# Mutations in a nanobody against an Enterobacterales immunity protein

The starting design is a 120-residue nanobody that sits against a mostly helical surface of its target, an immunity protein from Enterobacterales. All structures and changes in binding described here are computed, and none has been checked by experiment.

Target sequence: MIDFKMIFEKEKPREIVLFLSGRKENGISHPQLDGYFSMYSDNRLSNTGLIALVASMREKGDLSSNGKGGYKKGPNWKEPKFSTEKKYGIE

Starting design: DVQLVESGGGLVQAGGSLRLSCAASGFTSGVLMMYWGRQAPGKGREWVSGIEINTGYIAYASSVKGRFTISRDNAKNTLYLQMNNLKPEDTALYYCAKIVNIKGLLYDYWGQGTQVTVSS

Computed backbone of the complex, before any changes:
């Protein structure tokens, strides 16, 4: 079982967005992404802050638009290290 | 097969209360979370409150904490949002959603929404 509380406690926001955007073929919708951050980061990253983060990640090629108000893997997207190491109950 | 149907919206005066319901059908194993979101006219979607199914962990957006209460009735497959001390800024289309984990892949489902209008 994925331990999202531990992921949000231990990992940087960019790495978390990389993880979540890679969990399905067409990526993640912005409302779903905001839901994860609101649920697990004690509201420390507002929706405005999250919009700024993903805009920076899109500029760097980490993410691409999925055409439906969300984000999919961009050309420079990489699986975060905590995911490849299968930490926090990740399979 | 998965359907989420919201109800309980309406017109209410500031300071009033409403209780939203979300009837879920086509239940599958692997449900991680259910949550409420809202979208005000001309604005982006905002996350409101969620519950993690396996642990019972509940979180609220700061704008609604202390006023809104999320709960669920497992026997009826229903998610609720009790909204108290409503303010005009709570006016929005409210939708419920669920997130399902199937072998490491996350799938999201959401309903059409129910309108809440708070007049001053």
């Amino acid at each position: 079982m994925i331990d999202f509380k531990m992921i949000f406690e231990k990992e940087k926001p960019r790495e978390i967005v990389l993880f979540l955007s890679g969990r399905k073929e067409n990526g993640i919708s912005h409302p779903q992404l905001d839901g994860y951050f609101s649920m697990y980061s004690d509201n420390r990253l507002s929706n405005t802050g999250l919009i700024a983060l993903v805009a920076s990640m899109r500029e760097k090629g980490d993410l691409s638009s999925n055409g439906k108000g969300g984000y999919k893997k961009g050309p420079n997207w990489k699986e975060p290290k905590f995911s490849t190491e299968k930490k926090y109950g990740i399979e | 097969d998965v359907q989420l149907v919201e109800s309980g919206g309406g017109l209410v005066q500031a300071g009033g209360s409403l209780r939203l319901s979300c009837a879920a059908s086509g239940f599958t194993s692997g449900v991680l979370m259910m949550y409420w979101g809202r979208q005000a006219p001309g604005k982006g979607r905002e996350w409101v409150s969620g519950i993690e199914i396996n642990t019972g962990y509940i979180a609220y957006a700061s704008s609604v904490k202390g006023r809104f209460t999320i709960s669920r009735d497992n026997a009826k497959n229903t998610l609720y949002l009790q909204m108290n001390n409503l303010k005009p800024e709570d006016t929005a289309l409210y939708y419920c959603a669920k997130i399902v984990n199937i072998k490491g892949l996350l799938y999201d489902y959401w309903g059409q929404g129910t309108q809440v209008t708070v007049s001053s």

Numbering runs sequentially along each chain and follows no antibody scheme. In the binder's CDR1 loop, L32 rests on target F4, and M33 on target Y36 and Y40. In CDR2, E52 hydrogen-bonds to target Y40, and Y57 to the backbone of target M39. CDR3 meets target R23, K24, Q32 and Y36. From the framework, R45 touches target P31, and W47 covers target G35, S38 and M39.

Each mutant is compared with the parent sequence, the best design so far, which at first is the starting design.

1. Is A59->V predicted to strengthen or weaken binding? Prediction: It weakens binding, so the parent sequence stays. A59 in CDR2 lies against target M39. The mutant has no reliable modelled pose, but one inference is that branched valine needs more room than this spot offers.

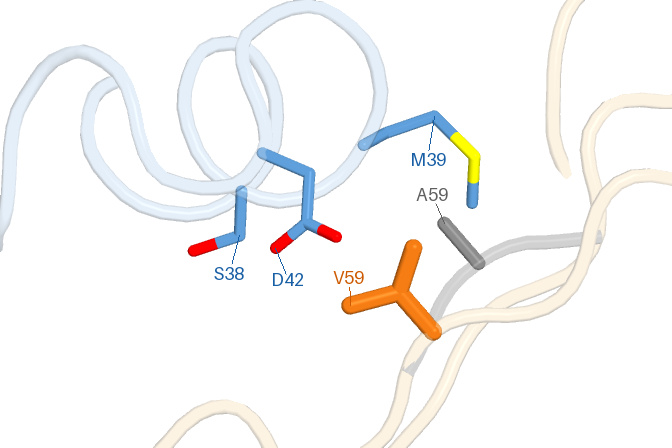
A59->V near target S38, M39 and D42, with the old side chain gray, the new one orange and target residues blue. Only one of the repeated predictions is pictured each time, with dashes for its possible hydrogen bonds; the discussion ignores those that don't recur across predictions.

2. Would one expect L32->R to bind less well than the parent sequence? Prediction: Yes, weaker binding is expected, and leucine is kept. L32 makes a hydrophobic contact with target F4. Arginine's placement is uncertain, though its charge probably suits that nonpolar patch poorly.

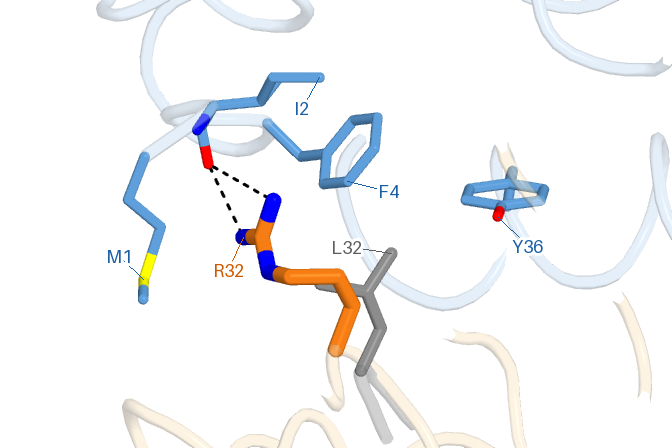
L32->R near target M1, I2, F4 and Y36.

3. How does binding shift, if at all, with N54->Y and I99->R? Prediction: It shifts downward, and both are dropped. N54 in CDR2 touches target M1, and I99 in CDR3 leans on target Y36. The new contacts are unknown, so either the added ring or the added charge could be responsible.

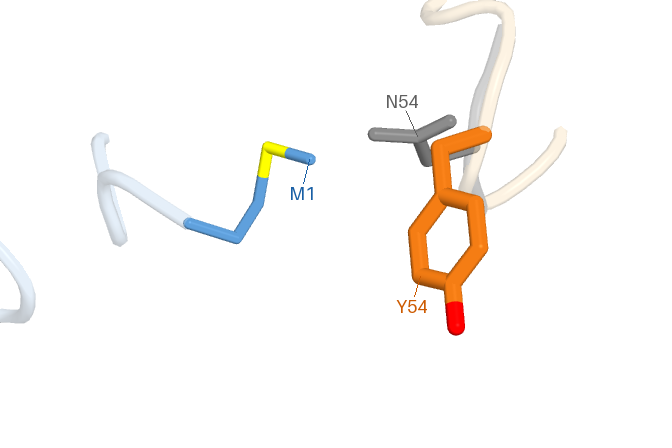
N54->Y beside target M1.

4. Consider G50->F with I99->W. Does the pair raise, lower or preserve binding? Prediction: It lowers binding sharply, and neither is kept. G50 in CDR2 only grazes target M39, while I99 meets target Y36. Two large rings may crowd the interface, although there is no dependable pose to show it.

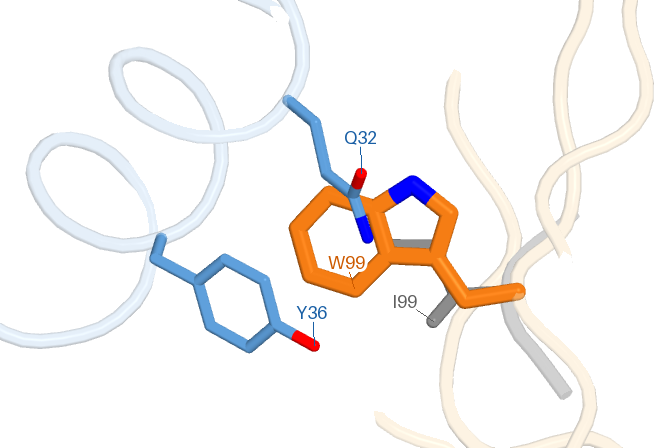
I99->W near target Q32 and Y36.

5. Do L105->V, L106->Q and D108->T strengthen or weaken the complex? Prediction: They weaken it greatly and are set aside. In the parent's CDR3, L105 brushes target R23 and K24. L106 lies against target R23 and Y36, with a backbone-to-backbone hydrogen bond to that arginine. D108 forms a salt bridge with target K24 and touches target Q32. The mutant cannot be placed with confidence, but it gives up both a hydrophobic side chain and a charge, and either could matter.

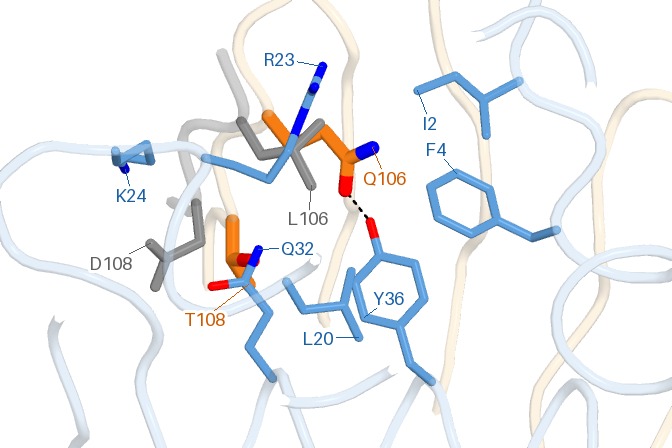
L106->Q and D108->T near target R23, K24, Q32 and Y36.

6. Are M33->V, A59->L and L106->Q predicted to strengthen or weaken binding? Prediction: They weaken it greatly, so the parent sequence stands. The original residues cover target R23, Y36, M39 and Y40, and where their replacements sit is unclear. Shorter reach at 33, extra bulk at 59 and polarity at 106 are all plausible costs.

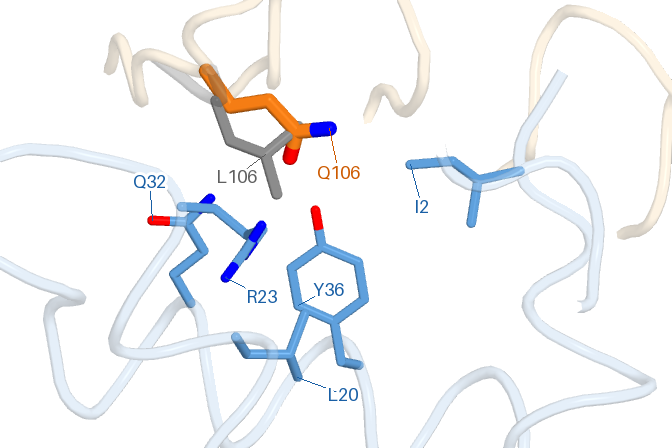
L106->Q near target L20, R23 and Y36.

7. Would one expect L105->E, L106->E and D108->Y to reduce binding? Prediction: Yes, much weaker binding is expected, and none is retained. Acids might seem to suit target R23 and K24, yet no convincing pose emerges. Perhaps position 106 needs a nonpolar surface against target Y36, though the other two mutations may share the blame.

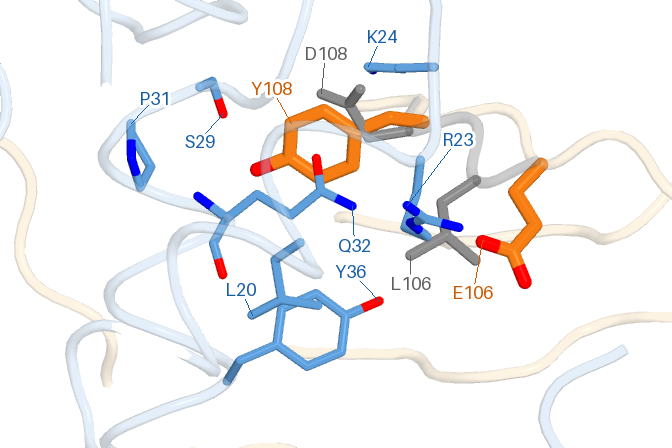
L106->E and D108->Y near target R23, K24, Q32 and Y36.

8. How does binding shift, if at all, with N54->F and L106->T? Prediction: It shifts far downward, and the parent sequence stays. The mutant's contacts are unresolved. Short, polar threonine may fail to cover target R23 and Y36 as leucine does, but its effect cannot be separated from that of a ring near target M1.

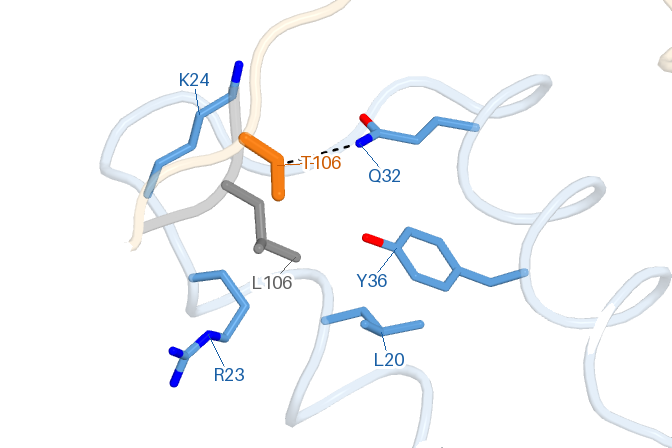
L106->T near target L20, R23 and Y36.

9. Consider Y57->V with D108->W. Does the pair raise, lower or preserve binding? Prediction: It lowers binding greatly, and both are discarded. Besides its hydrogen bond, Y57 presses against target M39 and Y40. No trustworthy pose is available, but valine has no side-chain hydrogen-bond donor, and bulky tryptophan cannot form the salt bridge to target K24.

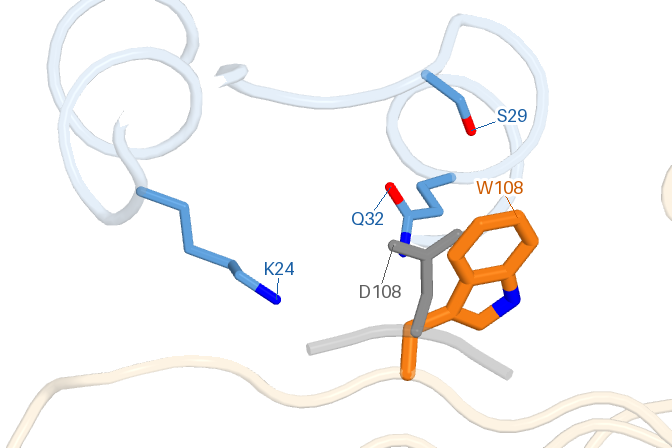
D108->W near target K24, S29 and Q32.

10. Does Y57->K strengthen or weaken the complex? Prediction: It strengthens it, and this mutant becomes the parent sequence. Lysine keeps the contact with target M39 and the hydrogen bond to its backbone, leaves target Y40, and adds a salt bridge to target D42. That charge pairing is the likely source of the gain. Nearby, binder M33 trades target Y36 for M39, and binder W47 trades target M39 for P31.

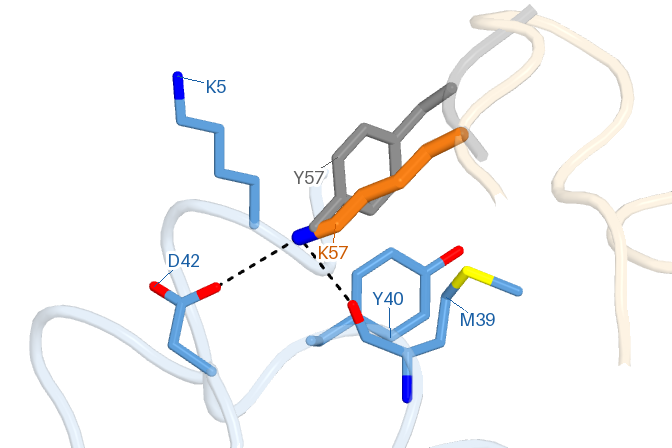
Y57->K near target M39, Y40 and D42.

11. Are N54->T and D108->W predicted to strengthen or weaken binding? Prediction: They weaken it greatly and are not carried forward. In this parent, N54 hardly reaches target M1, and D108 rests on target Q32. The mutant's pose is uncertain. A second large loss involving W108 suggests that the ring fits badly, although neither mutant isolates it.

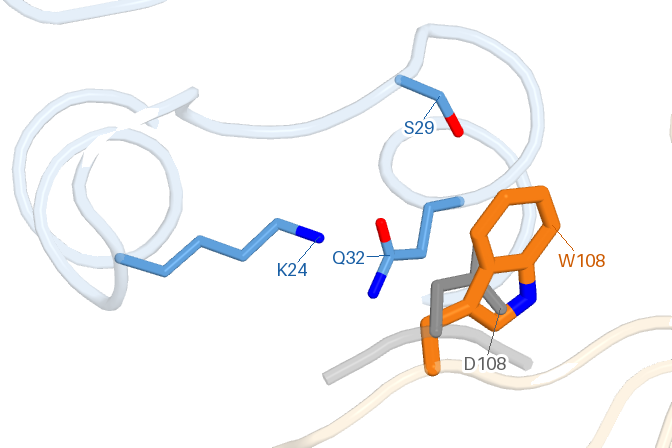
D108->W beside target K24, S29 and Q32.

12. Would one expect N54->D with L106->F to bind less well than the parent sequence? Prediction: No, comparable binding is expected, and the parent sequence stays. D54 settles against target M1. F106 keeps leucine's contact and backbone hydrogen bond with target R23, and also reaches target I2, F4, L20, K24 and Y36. Binder G104 and D108 gain hydrogen bonds to target R23 and Q32, respectively. The contacts do not explain why this richer interface brings no predicted gain.

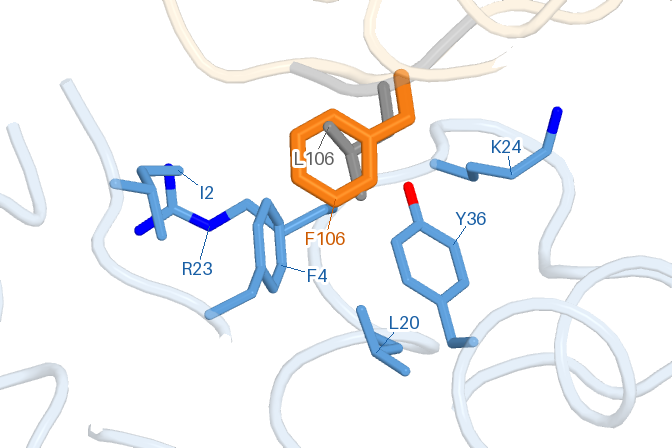
L106->F among target I2, F4, L20, R23, K24 and Y36.

13. How does binding shift, if at all, with K57->Y and A59->I? Prediction: It shifts far downward, so K57 and A59 remain. Tyrosine gives up the salt bridge to target D42, and isoleucine adds bulk beside target M39. Although the mutant has no reliable pose, the result agrees with the single mutations at both positions.

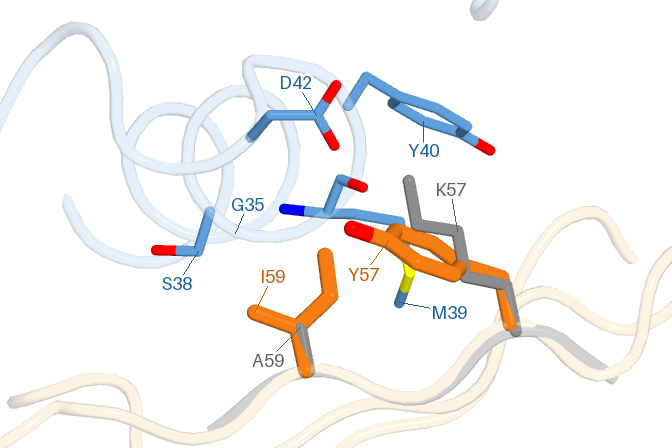
K57->Y and A59->I near target S38, M39, Y40 and D42.

14. Consider E52->D with D108->H. Does the pair raise, lower or preserve binding? Prediction: It raises binding, and both join K57 in the parent sequence. The shorter D52 keeps its contact and hydrogen bond with target Y40 but leaves target M39. Where D108 simply rests on target Q32, H108 also hydrogen-bonds to target Q32 and Y36. Binder K57 loses its hydrogen bond to target M39, and binder W47 loses contact with target D34. Histidine's new bonds may outweigh those losses, but neither mutation is tested alone.

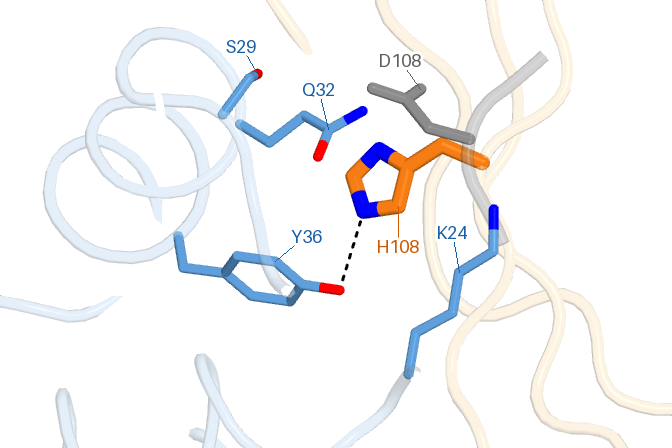
D108->H near target K24, S29, Q32 and Y36.

15. Does N101->E strengthen or weaken the complex? Prediction: It does neither to any clear degree, and N101 stays. This CDR3 asparagine just skims target I2, whereas glutamate lies against it and hydrogen-bonds to its backbone. Binder L106 also picks up target F4. The cost of stripping water from a charged group may cancel these gains.

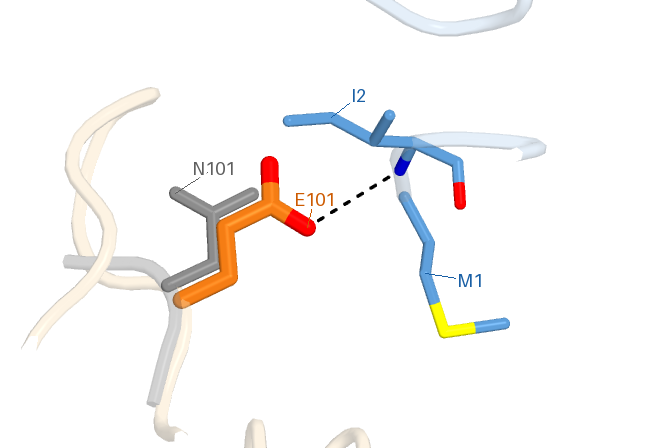
N101->E beside target M1 and I2.

16. Are L32->M, T55->S and I99->V predicted to strengthen or weaken binding? Prediction: They strengthen it, and all three enter the parent sequence. Flexible, nonpolar M32 keeps leucine's contact with target F4 and extends to target I2. Position 55 in CDR2 has no lasting target contact before or after. The smaller V99 nearly withdraws from target Y36, while binder M33 regains that ring and binder R45 meets target P31. Better hydrophobic packing is a reasonable inference, with no single mutation proven responsible.

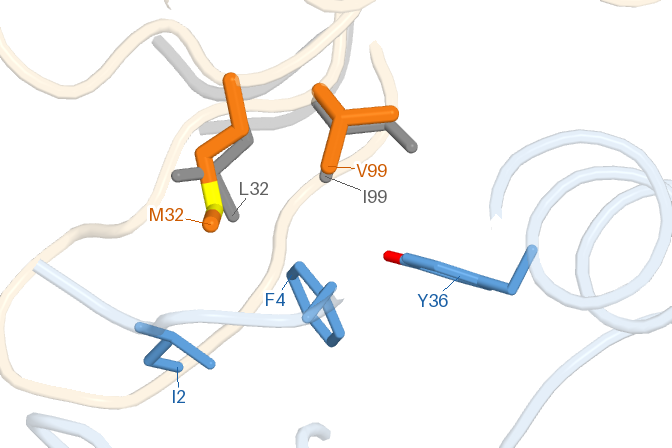
L32->M and I99->V near target I2, F4 and Y36.

Mutant 16 is the best design overall, carrying L32->M, E52->D, T55->S, Y57->K, I99->V and D108->H. It is predicted to bind far better than the starting design, and its interface is modelled with moderate confidence.

Final design: DVQLVESGGGLVQAGGSLRLSCAASGFTSGVMMMYWGRQAPGKGREWVSGIDINSGKIAYASSVKGRFTISRDNAKNTLYLQMNNLKPEDTALYYCAKVVNIKGLLYHYWGQGTQVTVSS

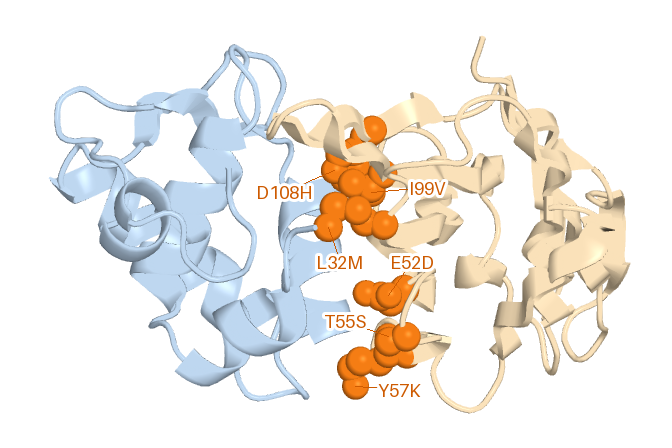
The whole final complex, with the target pale blue, the binder pale orange and side chains that differ from the start as orange spheres.

Against this target, the predictions favor a hydrophobic center bordered by specific polar contacts. Binder M32, M33 and L106 cover target I2, F4, Y36, M39 and Y40, with support from framework R45 and W47 around target P31. Position 106 also bonds through its backbone to target R23 and appears to accept leucine or phenylalanine. The clearest single gain is lysine at 57, facing target D42. A short acid at 52 for target Y40 and histidine at 108 for target Q32 and Y36 are favored as a pair.

The predictions also favor keeping alanine at 59 and a modest aliphatic residue at 99, and avoiding arginine at 32. On the evidence of combined mutations only, they disfavor polar residues at 106, tryptophan or tyrosine at 108, and large rings at 50, 54 or 99. Extra contacts alone do not guarantee better predicted binding.